Design review: an antibody Fv against a putative DNA-damage-inducible protein from Aliivibrio

The site on this target poses a mixed chemical problem. A loop from N31 to K37 exposes polar backbone beside the greasy side chains of L34, L35 and P36. Next to it runs a strand, T66 to N68, whose backbone is open to pairing. A helix contributes F90, N91, A93 and the acidic E94, and the chain end adds L97, Y98 and V99. A binder therefore has to cover oily patches, satisfy exposed backbone and respect two opposite charges, K37 and E94, all at once.

The target is a putative DNA-damage-inducible protein from Aliivibrio, and the sequence may be one domain of it. The binder is an antibody Fv; its residues carry the prefix H: or L:, and target residues carry none. Numbering runs sequentially along each chain.

Target: MIYFPYILYKNVLVIYTVNCEVIMRIEMILNSALLPKNGTALIQQEMECRVWQRYPDARIRLRKGTSNHLEIYAPKNDKEAANKLIEEMFNDAEEWLYV

Starting design: VH: QVQLVQSGAEVKKPGSSVKVSCKASGYDIDDNNIHWVRQAPGQGLEWIGYIDTEYDVIEYNQKFKDKATITADESTNTAYMELSSLRSEDTAVYYCARLIISRSYWGQGTLVTVSS VL: DIQMTQSPSTLSASVGDRVTITCSASSSISWLHWYQQKPGKAPKLLIYTVSKLESGVPARFSGSGSGTEFTLTISSLQPDDFATYYCHQTQSLPLTFGQGTKVEVK

Here is the predicted structure of the unmutated complex.
């Protein structure tokens, strides 16, 4: 969200542009045909664990569907970093998905 | 260990039907999905569909929706696939499989031969 | 539907050769896997999620790629590696396989 705050300085109204910090939003659809027991909850929990270490205010939404889709709403560098975290999470699936 | 054991080979006449079974052990079938895949002689793999046995949800590859019927019996931990109105081109090895993230378990396959 | 196209269909090679098999998807995917199949046997998962080796798979196997283009590489072919290889996508239903690549003795 971007908004235009202002300040009053020495009886002069100053309008300036402030870039709001963008809260990361991650939306994932999981192909339900490929999930183990409790898979959605385990994936939600692991994604929160890994993402919140770097992006503590990220909003993570997960649902089932007929496809795997990942949408990350963030500035480019943060989007790329979060994608990498999630890719690594699934590459490590044997560590957390079957416990 | 996870195992999927399928029923034995079948020889069928055109126009008949066949029901292939897939008994699961090492996990509860009503907790997971079972997929069916076919392989015609000398050909590649084709996905037929799957069943979510907990909610009795079934999805088919559109190619097979009028050919295959997938069911499960949770009390015997067994999935089934019935092929109807058999034709010679339905001759194939039929596999059941548990396809999940990072893991894949396959039955031994069931050869269905359709000949006059 | 996501179509998977493998190249080549057949590959003749000798023990010790570096073998490369390619797989092209009709749309961008991340859920790409590789299977090995020997005659009379069920397919065996080698690599999941593009590049992660399944437990017990020899290190000479590797996977790479992104978007629509993916590669399976065998760094030094062994006698046990003569088989048919399939790429497979689980990005969306219907699940689909490549048509297969048969690796055979030169």

The complexes and the effects on binding described here were all computed with a model; nothing was measured.

In the starting design, H:N33 and H:H35 held the 31–37 loop by its backbone, H:I100 and H:I101 covered greasy surface, and H:R103 formed a salt bridge with E94. On the light chain, L:W31 lay against N68 and F90, while L:Q91 and L:L93 paired with the strand. Each variant below was compared with the working design, meaning the best one so far.

1. The first variant carried two mutations, N to G at position H:33 and L to Y at position L:93. H:N33 had hydrogen-bonded through its side chain to the backbone of S32 and A33. L:L93 had packed on N31 and T66 and paired with T66 backbone to backbone. Together the mutations were expected to reduce affinity strongly, and the starting design stayed in place. The model gave no dependable placement, so new contacts cannot be described. Glycine has no side chain to replace the asparagine's hydrogen bonds, which may have contributed, but the two changes were not separated.

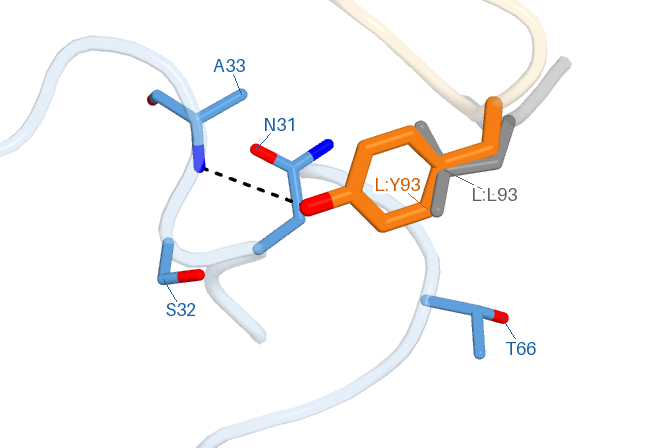
Close-up of L to Y at position L:93, with the old side chain in gray, the new one in orange, and target residues N31, S32, A33 and T66 in blue. Here and below, any dashes link polar atoms that lie close in one sampled model; the description keeps to bonds found in a majority of the models.

2. Next came I to T at position H:100, in the third heavy-chain loop. The isoleucine had packed on L34, P36 and Y98. This mutation was expected to enhance affinity, and it was carried forward. H:T100 hydrogen-bonded to E94 and still packed on Y98. Nearby, H:D31 now paired with the backbone of K37, and H:N32 packed on P36, although H:I101 lost its backbone pairing with L34. A small polar side chain probably suits the edge between acidic E94 and the oily residues better than a purely greasy one.

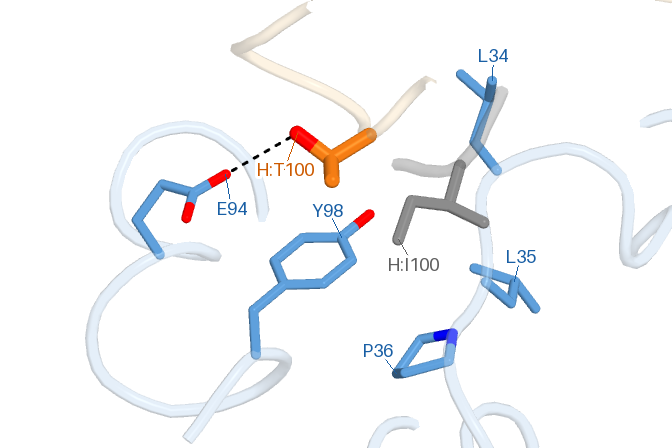
Close-up of I to T at position H:100, with target residues L34, L35, P36, E94 and Y98.

3. Two mutations were then combined, D to I at position H:31 and S to L at position L:92. H:D31 had paired backbone to backbone with K37; L:S92 had hydrogen-bonded to the backbone of T66 and packed on S67. The variant was expected to have much lower affinity, so the working design was kept. No reliable pose emerged to show what replaced those contacts. Both changes put greasy side chains where polar ones had been, a plausible but unseparated cause.

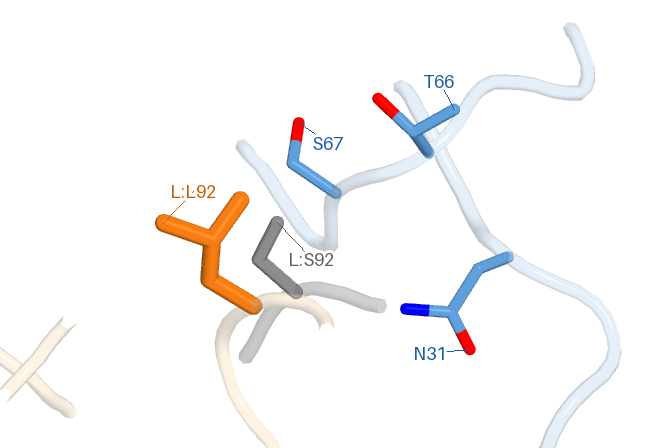
Close-up of S to L at position L:92, with target residues N31, T66 and S67.

4. Position H:100 was revisited with T to W. The threonine had hydrogen-bonded to E94 and packed on Y98. Affinity was expected to drop sharply, and H:T100 was retained. The model could not place this variant with confidence either. The likeliest reason is size, since tryptophan is far bulkier than threonine.

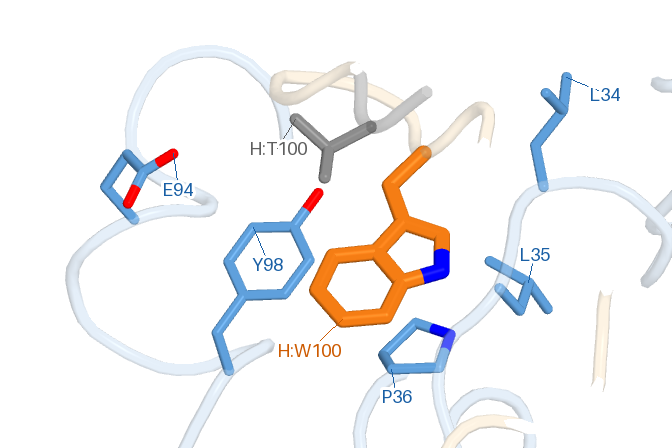
Close-up of T to W at position H:100, with target residues L34, L35, P36, E94 and Y98.

5. On the light chain, W to S at position L:31 was paired with T to Y at position L:90. L:W31 had packed on N68 and F90. L:T90 had packed on L34 and used its backbone to hydrogen-bond to N31 and N68. The pair was expected to reduce affinity and was not adopted. L:S31 hydrogen-bonded to N68 but no longer covered F90, while L:Y90 kept the threonine's contacts. Loss of the broad aromatic surface at L:31 is a reasonable suspect, though the pairing leaves this open.

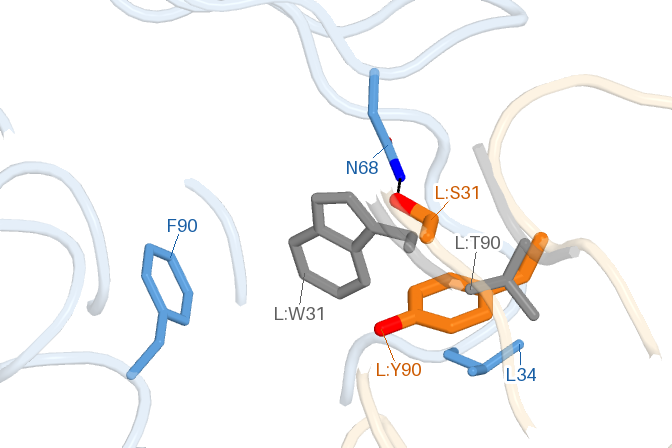
Close-up of W to S at position L:31 and T to Y at position L:90, with target residues L34, N68 and F90.

6. This variant joined D to G at position H:31 with Y to Q at position L:48, a framework residue only marginally in touch with N91. H:D31 was still paired with K37 through its backbone. The result was expected to reduce affinity, leaving the working design unchanged. H:G31 preserved the backbone pairing and L:Q48 stayed just as marginal, while H:N32 lost its packing on P36. The contacts give no clear explanation; removing a negative charge near K37 may have mattered.

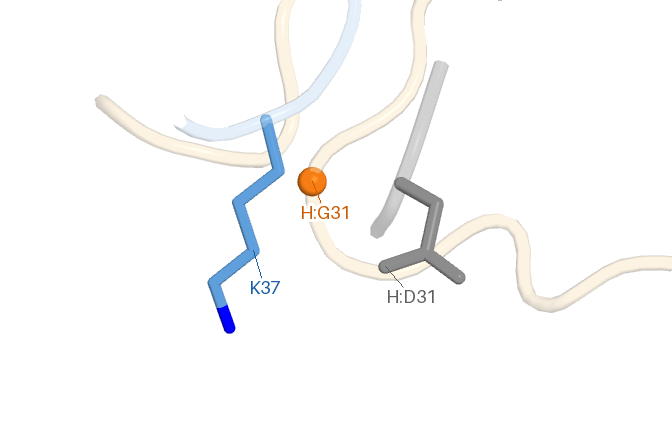
Close-up of D to G at position H:31, with the old binder laid onto the new pose and target residue K37 drawn.

7. The neighboring position was tested with N to Y at H:32, where the asparagine had packed on P36. Affinity was expected to improve, and the tyrosine joined the working design. H:Y32 packed on both P36 and V99, and its side chain hydrogen-bonded to the backbone of V99. H:D31 gained a salt bridge with K37 and packing on V99, while H:T100 lost its contacts with E94 and Y98. The larger aromatic side chain probably helped by covering more of the greasy surface.

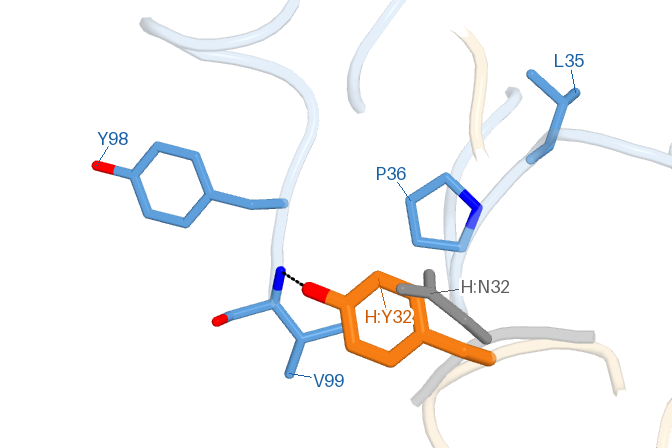
Close-up of N to Y at position H:32, with target residues L35, P36, Y98 and V99.

8. W to S at position L:31 returned, this time beside T to M at position L:90. The tryptophan again covered N68 and F90; the threonine packed on L34 and hydrogen-bonded to N31 and N68 through its backbone. A large loss of affinity was expected, and neither mutation was kept. L:S31 had no lasting contact with the target, whereas L:M90 retained the threonine's contacts. This again fits a need for aromatic bulk at L:31, without proving that serine alone was responsible.

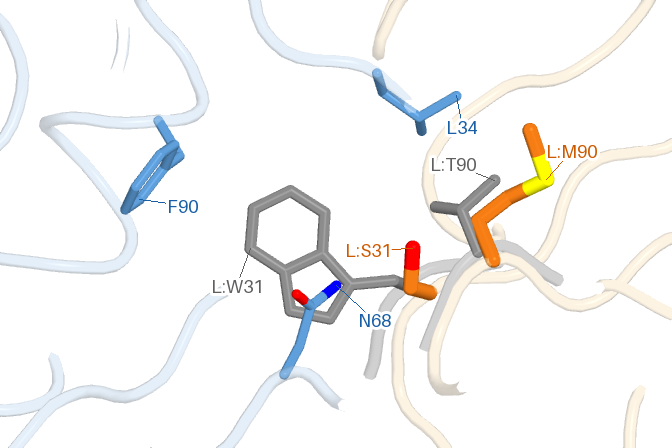
Close-up of W to S at position L:31 and T to M at position L:90, with target residues L34, N68 and F90.

9. D to I at position H:31 was now tried alone. The aspartate had formed a salt bridge with K37, paired with its backbone and packed on V99. The mutation was expected to reduce affinity, so H:D31 remained. H:I31 kept only the backbone pairing, and H:Y32 shifted its packing from V99 to Y98. Isoleucine cannot offer a charge to K37, which is the probable reason.

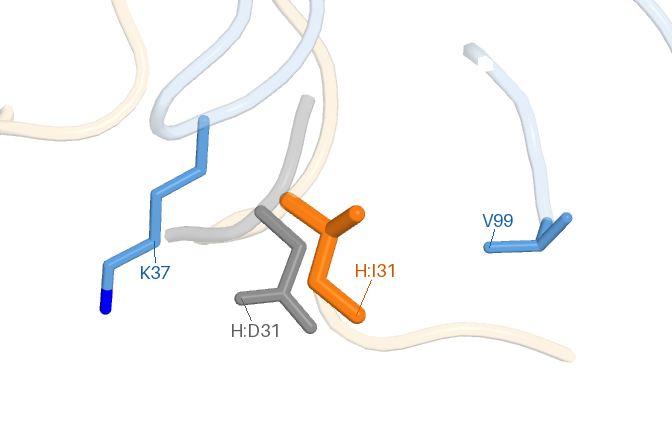
Close-up of D to I at position H:31, with target residues K37 and V99.

10. I to V at position H:101 removed a single carbon from a side chain that had packed on L34, F90, A93 and L97. Even so, affinity was expected to fall by a large margin, and the isoleucine was retained. H:V101 made only marginal contact with L34 and V99, and H:D31 and H:Y32 both lost their packing on V99. The shorter side chain probably left the greasy pocket underfilled.

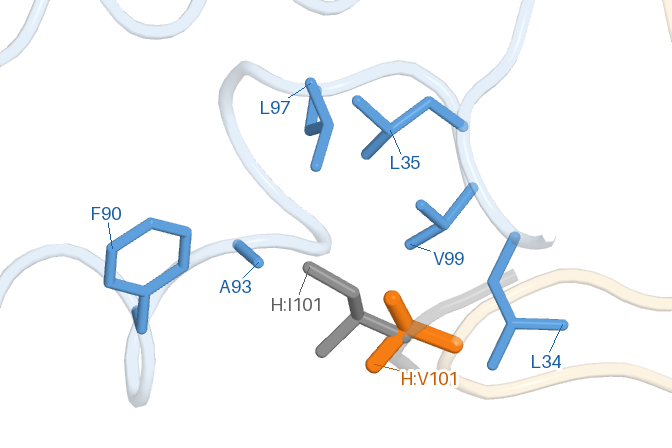
Close-up of I to V at position H:101, with target residues L34, L35, F90, A93, L97 and V99.

11. Two light-chain mutations followed, Q to L at position L:91 and L to S at position L:95. L:Q91 had paired with N68 backbone to backbone, hydrogen-bonded to that residue's backbone through its side chain, and reached N31 through its own backbone. L:L95 had packed on A33. Together they were expected to reduce affinity strongly and were set aside. The model found no trustworthy arrangement. Leucine cannot replace the glutamine's side-chain hydrogen bond, a likely contributor, though the serine was never isolated.

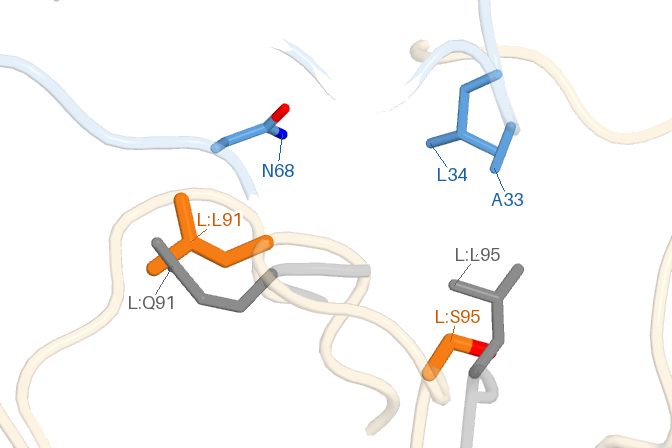
Close-up of Q to L at position L:91 and L to S at position L:95, with target residues A33, L34 and N68.

12. Position L:95 was then changed alone, from L to W, starting from a leucine that packed on A33. This was expected to reduce affinity, and the leucine stayed. H-bonding by the backbone of L:T90 to N31 was lost, although L:W95 packed on both A33 and L34. The added packing does not explain the decline; the bulk of tryptophan may have disturbed its surroundings.

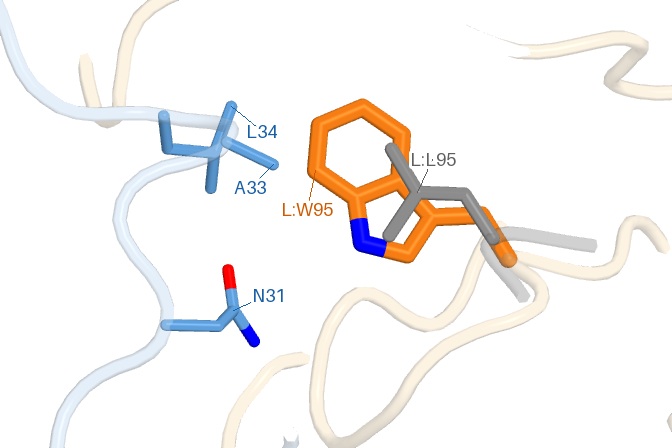
Close-up of L to W at position L:95, with target residues N31, A33 and L34.

13. At H:101, I to F tested a larger, aromatic side chain in place of the isoleucine on L34, F90, A93 and L97. The variant was expected to bind less tightly, so the working design did not change. H:F101 packed on L34, L35, F90 and L97 but gave up A93. Its larger ring probably fitted this pocket less well than isoleucine.

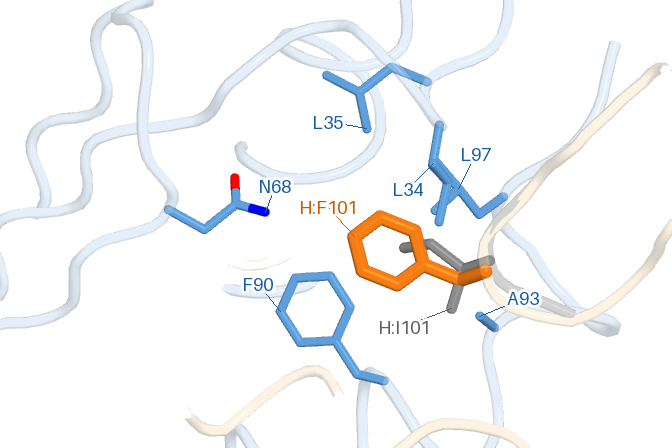
Close-up of I to F at position H:101, with target residues L34, L35, N68, F90, A93 and L97.

14. D to T at position H:28 altered a residue with no lasting target contact. It was expected to leave affinity about the same, and it was not carried forward. H:T28 also stayed clear of the target, which is consistent with the small effect. Elsewhere, L:E54 came near E94, placing two like charges close together.

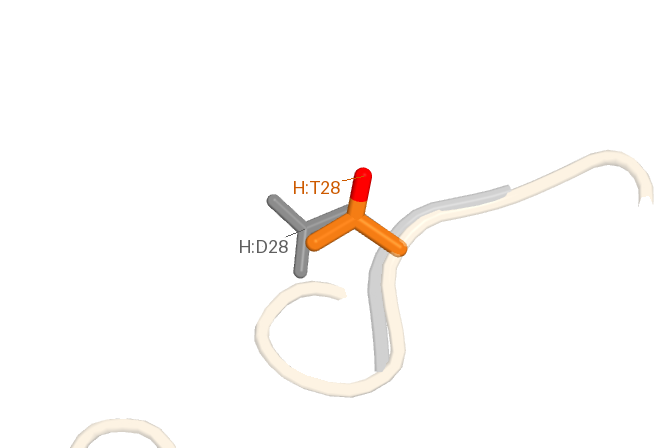
Close-up of D to T at position H:28, where no target residue is close enough to be drawn.

15. This variant combined E to A at position L:54 with L to D at position L:93. L:E54 had no lasting contact, and L:L93 was paired with T66 backbone to backbone. Together they were expected to enhance affinity, and both entered the working design. L:D93 kept that pairing, packed on T66 and hydrogen-bonded to N31. H:S102 gained a hydrogen bond to E94, while H:D31 lost its salt bridge with K37. A polar side chain probably suits the surroundings of N31 and T66, but the share owed to L:A54 is unknown.

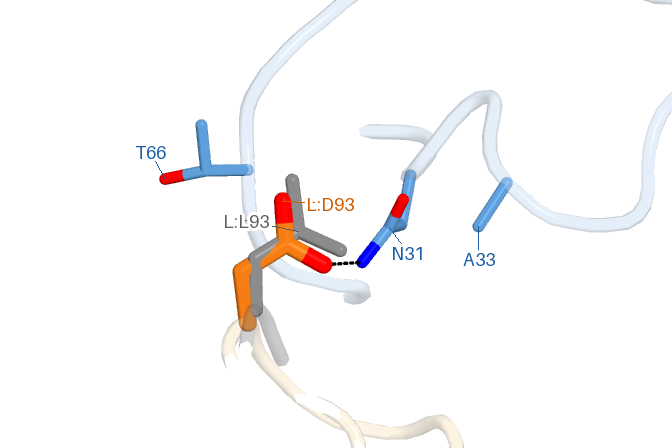
Close-up of L to D at position L:93, with target residues N31, A33 and T66.

16. N to D at position H:33 replaced an asparagine whose side chain hydrogen-bonded to the backbone of S32, A33 and L35. Affinity was expected to fall steeply, and H:N33 was kept. No confident placement was obtained. Aspartate is almost the same size but brings a negative charge and lacks the amide, so it probably could not satisfy the same backbone.

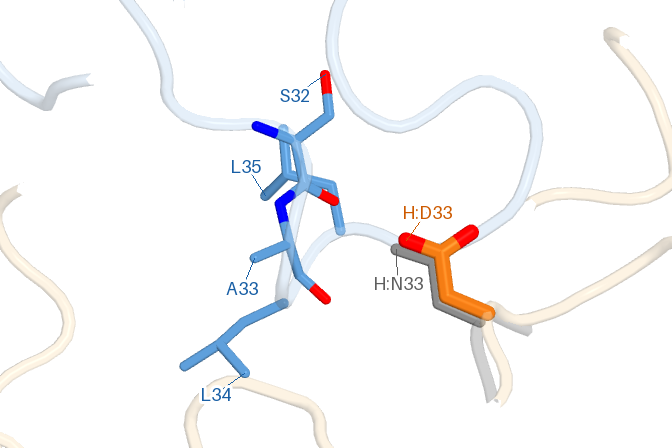
Close-up of N to D at position H:33, with the variant laid onto the earlier design's pose and target residues S32, A33, L34 and L35 drawn.

17. D to E at position H:31 was joined with I to L at position H:101. The aspartate had paired with the backbone of K37 and packed on V99; the isoleucine had filled the space among L34, F90, A93 and L97. The pair was expected to reduce affinity and was rejected. H:E31 kept the backbone pairing but not V99, and H:L101 packed on F90 and Y98 instead. Leucine's different shape may have filled the pocket less well, though the glutamate could also have contributed.

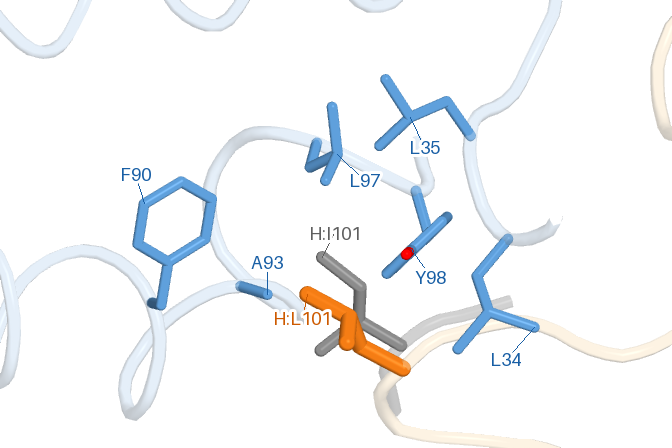
Close-up of I to L at position H:101, with target residues L34, L35, F90, A93, L97 and Y98.

The best design overall was the one from variant 15. It differed from the start by H:T100, H:Y32, L:A54 and L:D93, and was expected to have much higher affinity than the starting design.

Final design: VH: QVQLVQSGAEVKKPGSSVKVSCKASGYDIDDYNIHWVRQAPGQGLEWIGYIDTEYDVIEYNQKFKDKATITADESTNTAYMELSSLRSEDTAVYYCARLTISRSYWGQGTLVTVSS VL: DIQMTQSPSTLSASVGDRVTITCSASSSISWLHWYQQKPGKAPKLLIYTVSKLASGVPARFSGSGSGTEFTLTISSLQPDDFATYYCHQTQSDPLTFGQGTKVEVK

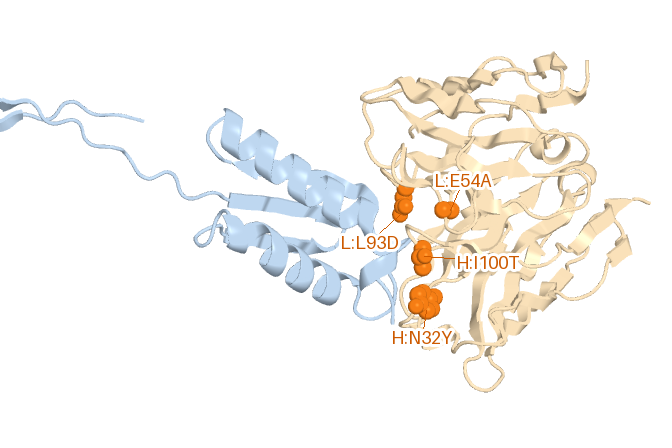
The whole final complex, with the target in pale blue, the binder in pale orange, and the side chains that differ from the start as orange spheres.

What the predictions favor for this target is a greasy center framed by exact polar contacts. H:101 carries the center: isoleucine was preferred to valine and phenylalanine, and probably to leucine, which was tested only alongside another change. H:32 favors an aromatic residue over P36 and V99. H:100 favors a small polar residue, with neither isoleucine's grease nor tryptophan's bulk.

Around that center, H:33 should stay asparagine to hold the backbone of the 31–37 loop; aspartate fared badly alone, and glycine fared badly in company. H:31 is best left as aspartate near K37, even though its salt bridge was absent from the final model. On the light chain, tryptophan at L:31 is worth keeping against F90 and N68, and glutamine at L:91 against the strand, though both lessons rest on paired mutations. L:95 favors leucine over tryptophan. Aspartate at L:93 looks promising beside N31 and T66, with credit still shared with L:A54. H:R103, never varied, offers a sensible positive partner for E94. The predictions advise against trading polar residues for greasy ones near K37, and against assuming that a bulkier side chain with more contacts will bind better.